Q: The target is a WXG100 family type VII secretion target from Corynebacterium kutscheri, possibly one domain of it. What chemical problem does its surface pose for a 94-residue minibinder?
Target: MSFISLNVKEAQEQLRAMLSEAEKQLQIHISSSPELTPSQCGRDFQEFGQKLNIYYRRHHERTTRRYEQLIAALRTGIRNVEELSEQDRDFARKLGEIS
Starting binder: DDRHDLETAVKYLAAIALEAKLEIEEIEKFEEKIKREGRKKRKKKKPDDDDDDERRDRLRRIFEKFMKHAKNFLKLLKKLAKFLKKLGKEVEES

Folding the sequences together gives this model.
């Protein structure tokens, strides 16, 4: 009963909303500069600013990759839901034709 | 096979969530280190330099943005993982 009654539309809406939000957050993130200038940290923070900039650039890149992975996973999830729905509908149709 | 594919996706999302959580912890530790080193240097030199305070506020705002995005990312990932596990159980029961 729950197999046949899977609400594909509701599942797809949830996954697409999550995808849209992830894509939005990725765009906000990549529009942010990964660069800090040493002068932004002041003269007392010279060594600091260099380490901060290296870390910030690395973090910016890692975060970009994580959003890309999430987006890929969401697109796979959407396709999997669509394939399950198609299989359920196709199976029910074939049973009706045989009987 | 569909159950295994969903279980694999959940495991993959869990690994990404762990990396994001560790990154959040790294950001927090690094921000605290920067704050401590800034306080030590200000005590050694004139502490009322408005340029340094403005720069520190700017850096704090940047870290706050990363922290918010990282937490939102983790929240979305957890929702997706729960949804995929529920879907996998429904397929198994059929």
């Amino acid at each position: 009963m729950s197999f046949i009654s899977l609400n594909v539309k509701e599942a797809q809406e949830q996954l697409r909303a999550m995808l849209s939000e992830a894509e939005k957050q990725l765009q906000i993130h990549i529009s942010s500069s990964p660069e800090l200038t040493p002068s932004q940290c002041g003269r007392d923070f010279q060594e600091f600013g260099q380490k901060l900039n290296i870390y910030y650039r690395r973090h910016h890149e890692r975060t970009t990759r994580r959003y890309e992975q999430l987006i890929a996973a969401l697109r796979t999830g959407i396709r999997n839901v669509e394939e399950l729905s198609e299989q359920d509908r196709d199976f029910a149709r074939k049973l009706g034709e045989i009987s | 096979d569909d159950r295994h594919d969903l279980e694999t996706a959940v495991k993959y999302l869990a690994a990404i969530a762990l990396e994001a959580k560790l990154e959040i912890e790294e950001i927090e530790k690094f921000e605290e280190k920067i704050k401590r080193e800034g306080r030590k240097k200000r005590k050694k030199k004139k502490p009322d330099d408005d340029d340094d305070d403005e720069r520190r506020d700017r850096l704090r705002r940047i870290f706050e943005k990363f922290m918010k995005h990282a937490k939102n990312f983790l929240k979305l990932l957890k929702k997706l993982a729960k949804f995929l596990k529920k879907l996998g159980k429904e397929v198994e029961e059929s």

A: The site is mostly helical and chemically mixed. Greasy and aromatic target residues such as Leu52, Tyr55, Tyr56 and Leu70 lie among basic ones such as Lys51, Arg62 and Arg66, with acids such as Glu21 and Asp44 elsewhere. A binder has to cover the nonpolar parts without stranding charge or burying polar groups unpaired. Every structure here is a computed model, and the direction of every binding change is likewise a computational prediction that no measurement confirms. A mutation joins the reference only if predicted binding improves.

Q: The first trial is G38M, in the binder's first helix. Is it worth synthesizing if my goal is tighter predicted binding?

A: Yes, likely worth it: the predicted gain is large, and G38M enters the reference. The starting binder has no pose clear enough to assign contacts to Gly38. In the new model, Met38 rests against target Cys41 and Phe45. A plausible reason is that methionine offers a nonpolar surface where glycine has no side chain at all.

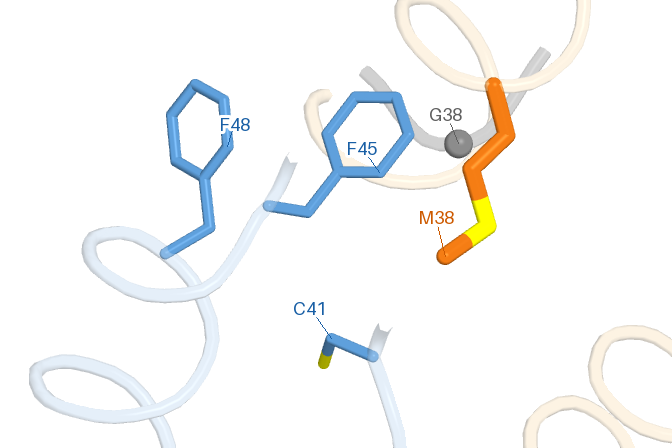
G38M, with the old side chain in gray, the new one in orange and target residues Cys41, Phe45 and Phe48 in blue. Here and below, any dashes link polar atoms that lie close in one sampled model; the text counts only contacts that most of the models share.

Q: Next is Y12F, also in helix 1. Is it expected to keep, gain or lose binding to the target?

A: Likely to keep it, so the reference stands. Tyr12 hydrogen-bonds to target Gln69 and packs against it; Phe12 only packs. The ring contact survives, which may be why losing the hydroxyl costs little in the prediction. Elsewhere, binder Leu80 loses its contact with target Leu70.

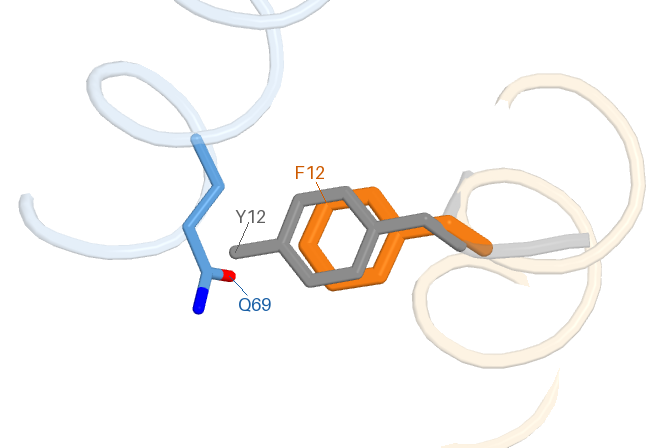
Y12F beside target residue Gln69.

Q: Does D5K+E23D+E90A, two mutations in helix 1 and one in helix 2, weaken or strengthen the predicted association?

A: Weakens it, by a large predicted margin, and the reference is unchanged. Asp23 keeps Glu23's salt bridges to target Arg62 and Arg66 but loses its hydrogen bond to His59. Lys5 stays at the fringe, near target Asn80 and Glu83, and position 90 has no steady contact before or after. Binder Ala20, Ile24 and Ile27 also lose contacts with target Arg66, His59 and Tyr56, respectively. The contacts don't show which mutation is responsible.

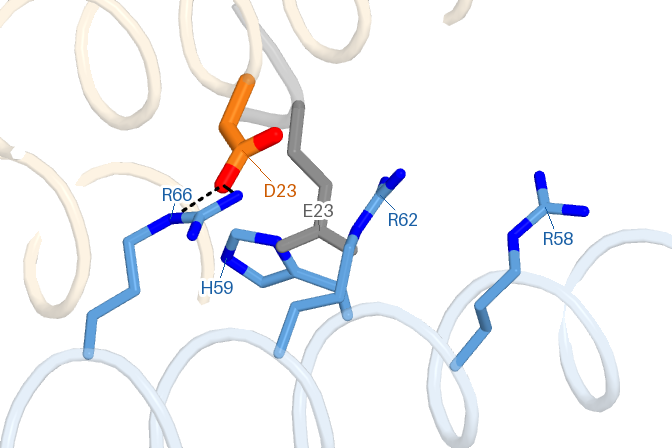
E23D from this trio, with target residues Arg58, His59, Arg62 and Arg66.

Q: Would F30Q, in helix 1, likely compromise the hold of the binder on the target?

A: Unlikely; the hold would probably tighten, and F30Q joins G38M in the reference. Phe30 lies against target Phe48, Lys51, Leu52 and Tyr55, while Gln30 keeps only Lys51 and Tyr55. Fewer contacts yet a better prediction suggests that a polar side chain suits this partly charged spot better than a greasy ring.

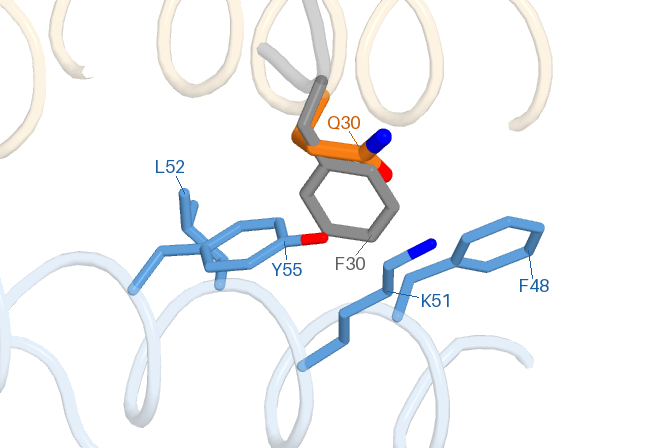
F30Q, with target residues Phe48, Lys51, Leu52 and Tyr55.

Q: Assume R55A were introduced in helix 2. Is binding to the target predicted to drop?

A: Yes, predicted to drop, so the reference keeps Arg55. That arginine packs along target Gln40, Cys41 and Gly42, whereas Ala55 only grazes Gln40. The likely reason is size: alanine is too short to cover the same surface. Some contacts from binder Leu59, His69 and Leu76 disappear too.

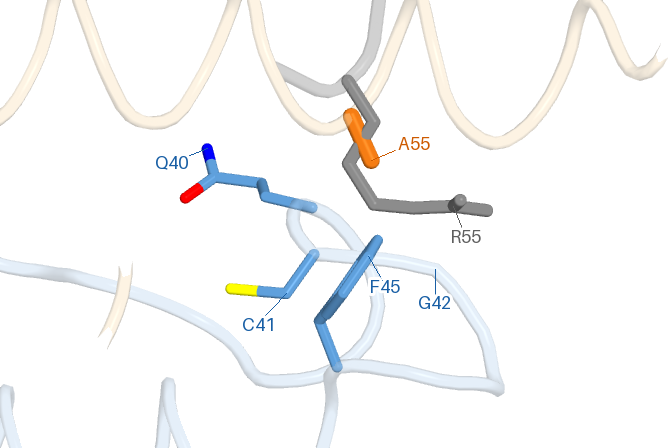
R55A, with the old binder laid onto the new pose and target residues Gln40, Cys41, Gly42 and Phe45.

Q: Is I27W+R55V+H69D, one mutation in helix 1 and two in helix 2, worth synthesizing in the hope of tighter predicted binding?

A: No, it probably binds much worse, and the reference is unchanged. Trp27 keeps Ile27's target contacts with Tyr55, Tyr56 and His59 and adds Leu52. Val55 gives up Arg55's packing for a faint touch on Phe45, and Asp69 trades His69's packing on Ser32 for slight contact with His29 and Tyr67. The whole pose shifts, so the loss can't be pinned on one mutation.

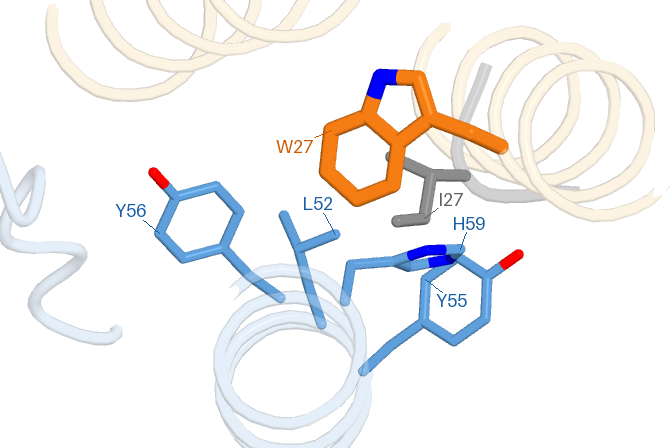
I27W from this trio, with target residues Leu52, Tyr55, Tyr56 and His59.

Q: Is the E19K variant, in helix 1, expected to keep, gain or lose binding?

A: Likely to lose binding, by a large margin, so Glu19 stays. Glu19 packs on target Arg66 and forms a salt bridge with it. With Lys19 the model no longer settles on a clear pose. Charge is the probable reason: lysine would replace an attraction to Arg66 with a repulsion.

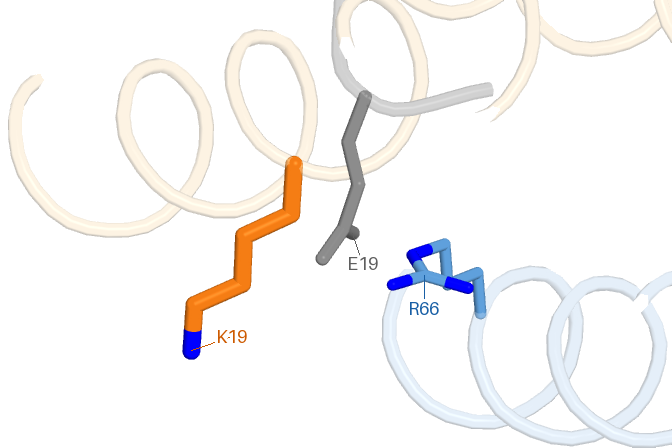
E19K beside target residue Arg66.

Q: Does F66M+H69W+L80V, all in helix 2, weaken or strengthen the predicted association?

A: Strengthens it, according to the prediction, and all three enter the reference. Met66 keeps Phe66's target contacts with Tyr56 and His59, swapping Pro34 for Tyr55. Trp69 replaces His69's single contact with Ser32 by packing on His29, Tyr56, His59, His60 and Thr63. Val80 keeps Met18 and Leu74 and adds Leu70. The broad tryptophan surface may help, but the pose shifts and the three are not tested apart.

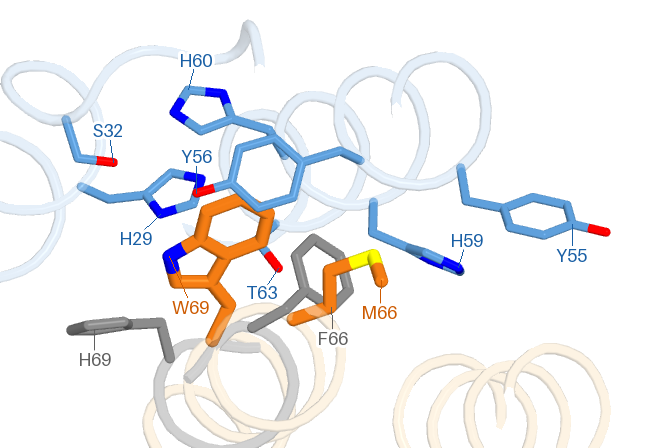
H69W and F66M, with the old binder laid onto the new pose and target residues His29, Ser32, Tyr55, Tyr56, His59, His60 and Thr63.

Q: Would E19K+D52S+N72T, the first in helix 1 and the others in helix 2, likely compromise the hold?

A: Unlikely; the hold probably stays the same, and the reference does too. In this newer pose, residue 19 only brushes target Arg66, whether glutamate or lysine. Position 52 has no steady contact, and residue 72 touches Gln25 and Tyr67 lightly before and after. With so little contact at stake, a level prediction is unsurprising.

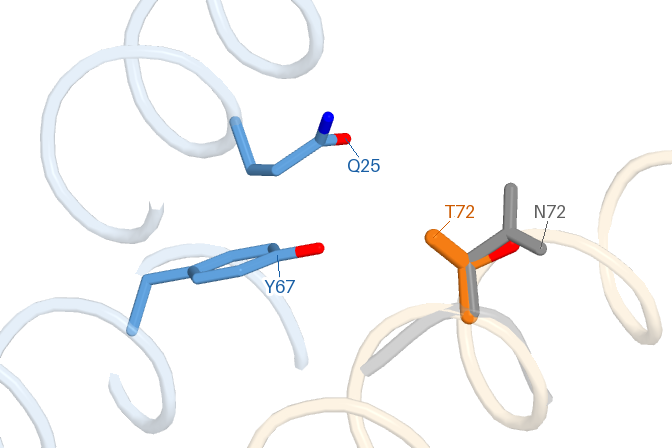
N72T from this trio, with target residues Gln25 and Tyr67.

Q: Assume E23D were introduced alone. Is binding predicted to drop?

A: No, predicted to stay level, so Glu23 remains. Glu23 hydrogen-bonds to target His59, packs on His59 and Arg62, and pairs with Arg66. Asp23 loses the His59 contacts but forms salt bridges with both Arg62 and Arg66. Keeping the negative charge probably compensates for the shorter reach.

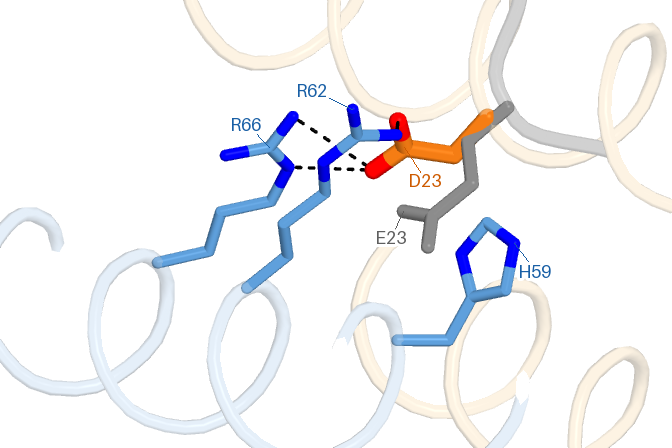
E23D on its own, with target residues His59, Arg62 and Arg66.

Q: Is R55A+K65T+E90M, all in helix 2, worth synthesizing if I want tighter predicted binding?

A: Probably not; predicted binding looks unchanged, and none is adopted. Arg55 now packs on target Asp44 and forms a salt bridge with it, which Ala55 cannot do. Thr65 still packs on Tyr56 as Lys65 does, and position 90 remains without steady contact. The contacts don't explain why losing the salt bridge costs nothing here.

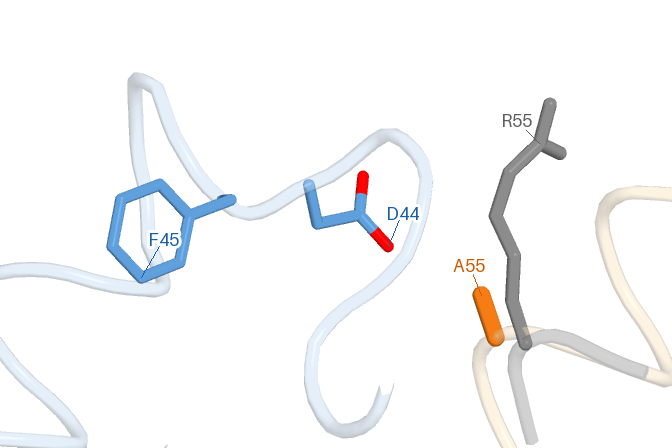
R55A from this trio, with target residues Asp44 and Phe45.

Q: Is I62T, in helix 2, expected to keep, gain or lose binding?

A: Likely to keep it; the reference retains Ile62. Both side chains pack on target Leu36 and Tyr56, and Thr62 also meets Leu52. Threonine is close to isoleucine in shape, which may be why the added polarity is tolerated.

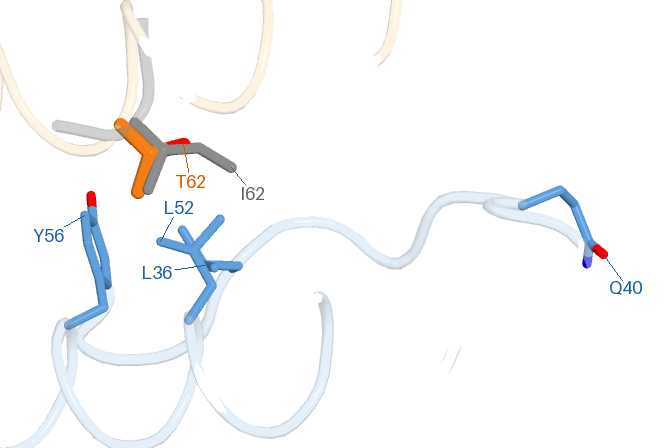
I62T, with target residues Leu36, Gln40, Leu52 and Tyr56.

Q: Does A9L, in helix 1, weaken or strengthen the predicted association?

A: Does neither, by prediction, and Ala9 stays. Ala9 has no steady target contact, while Leu9 packs on target Ala73 and Thr76. This extra contact is perhaps too small or too peripheral to matter.

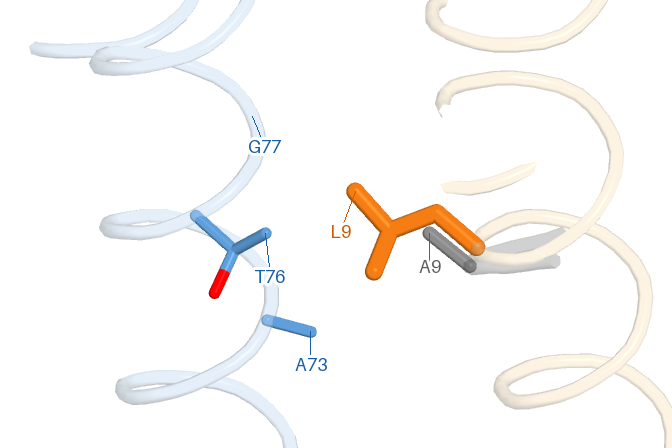
A9L, with target residues Ala73, Thr76 and Gly77.

Q: Would K65T, by itself in helix 2, likely compromise the hold?

A: Unlikely; the hold probably stays the same, and Lys65 is kept. Either residue packs on target Tyr56, and neither pairs with a target charge, so lysine's charge seems to add little.

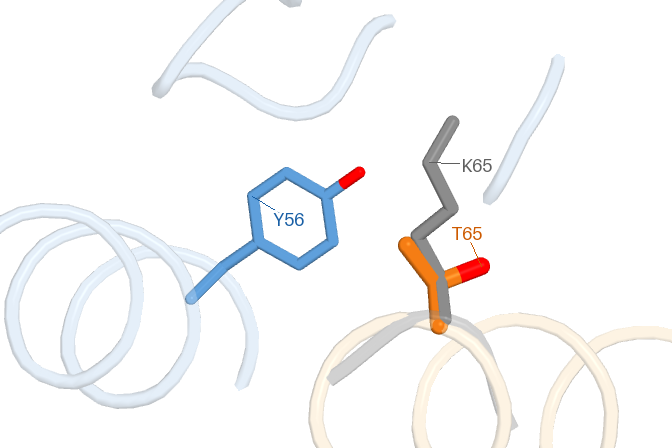
K65T beside target residue Tyr56.

Q: Assume L76K+L84V+S94A were introduced, two in helix 2 and one in the loop after it. Is binding predicted to drop?

A: No, predicted to stay level, with the reference unchanged. Lys76 gives up Leu76's target contacts with Ala22 and Leu70 but keeps Glu21 and Gln25, adding a salt bridge to Glu21. That exchange may balance out. Val84 loses a faint touch on Leu15, and Ala94 only grazes Ile4, where Ser94 packs.

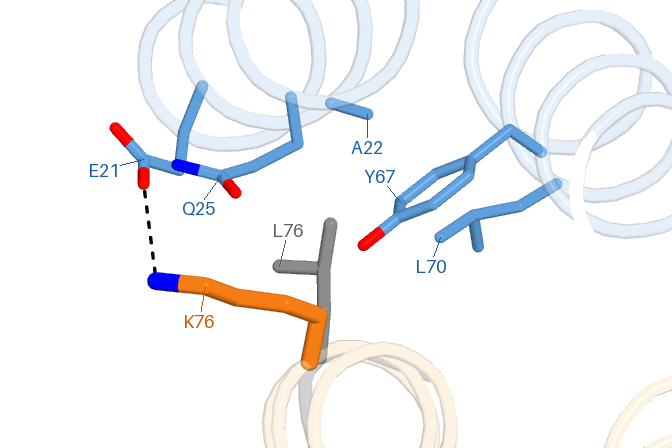
L76K from this trio, with target residues Glu21, Ala22, Gln25, Tyr67 and Leu70.

Q: Is I27V, in helix 1, worth synthesizing with tighter predicted binding in mind?

A: Probably not; predicted binding looks unchanged, and Ile27 stays. Both residues pack on target His59. Valine is only slightly smaller and just as nonpolar, so a similar result is reasonable.

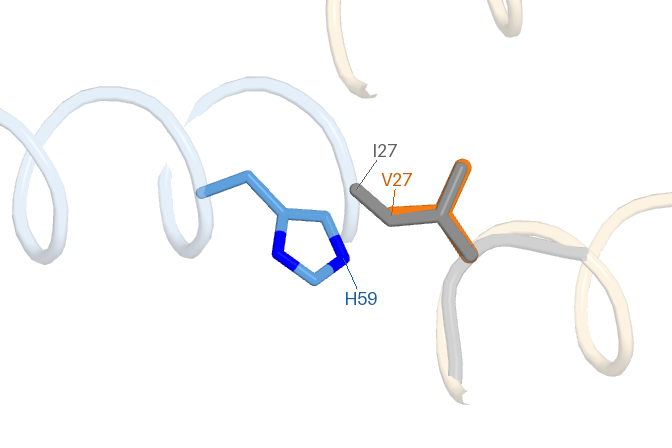
I27V beside target residue His59.

Q: Is L77I, in helix 2, expected to keep, gain or lose binding?

A: Likely to keep it, and Leu77 remains. Leu77 lightly touches target Leu70, while Ile77 packs on it more fully. The two are equal in size and both nonpolar, so little changes chemically.

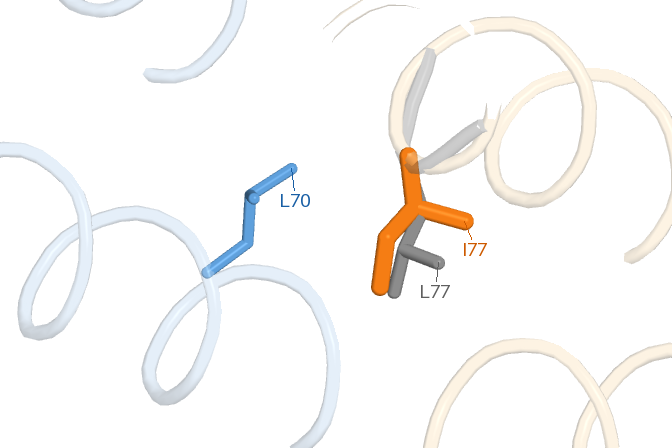
L77I beside target residue Leu70.

Q: Does E23K, in helix 1, weaken or strengthen the predicted association?

A: Weakens it, the prediction says, so Glu23 stays. Lys23 still packs on target His59 but loses the hydrogen bond to it and the salt bridge with Arg66, and now sits near Arg62 with like charge. Repulsion in this basic patch is the likely reason. Binder Gln30 also loses its hydrogen bond to His59.

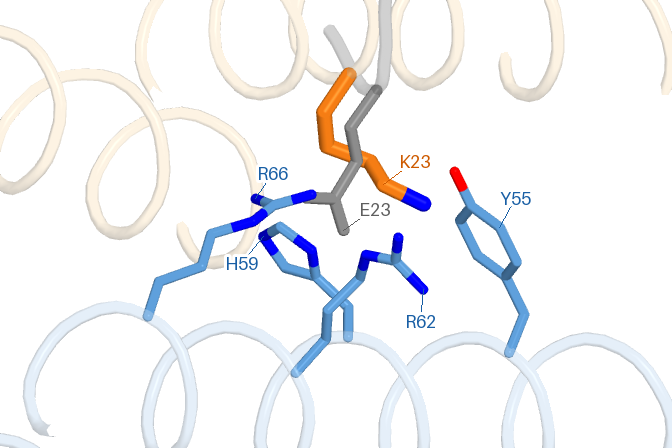
E23K, with target residues Tyr55, His59, Arg62 and Arg66.

Q: Which design is the overall best, then?

A: The reference carrying G38M, F30Q, F66M, H69W and L80V, predicted to bind far better than the starting binder.
Best design: DDRHDLETAVKYLAAIALEAKLEIEEIEKQEEKIKREMRKKRKKKKPDDDDDDERRDRLRRIFEKMMKWAKNFLKLLKKVAKFLKKLGKEVEES

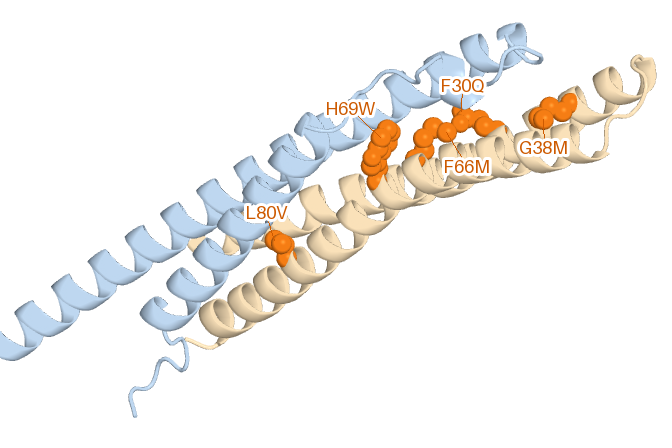
The whole complex, with the target in pale blue, the binder in pale orange and the side chains that differ from the start as orange spheres.

Q: What does this target want from a binder?

A: The predictions favor a nonpolar side chain at position 38, near target Phe48 in the best model, and polar glutamine rather than phenylalanine at 30, beside Tyr55 and His59. In helix 2, Met66, Trp69 and Val80 cover target aromatics, histidines and leucines, though their predicted benefit is known only for the three together. Position 23 wants an acid facing Arg62 and Arg66: aspartate alone holds level, lysine does not. Position 12 needs its ring more than its hydroxyl, and 27 and 62 accept close relatives of isoleucine.

What to avoid is chiefly positive charge against the Arg62 and Arg66 patch. At position 19 this depends on the pose: lysine is predicted to be very harmful where Glu19 pairs with Arg66, but harmless, alongside two other mutations, where the contact is slight. Trimming Arg55 is also risky, though its predicted cost appears in one reference and not, in combination, in a later one. New contacts at the edge, as at position 9, promise little by themselves.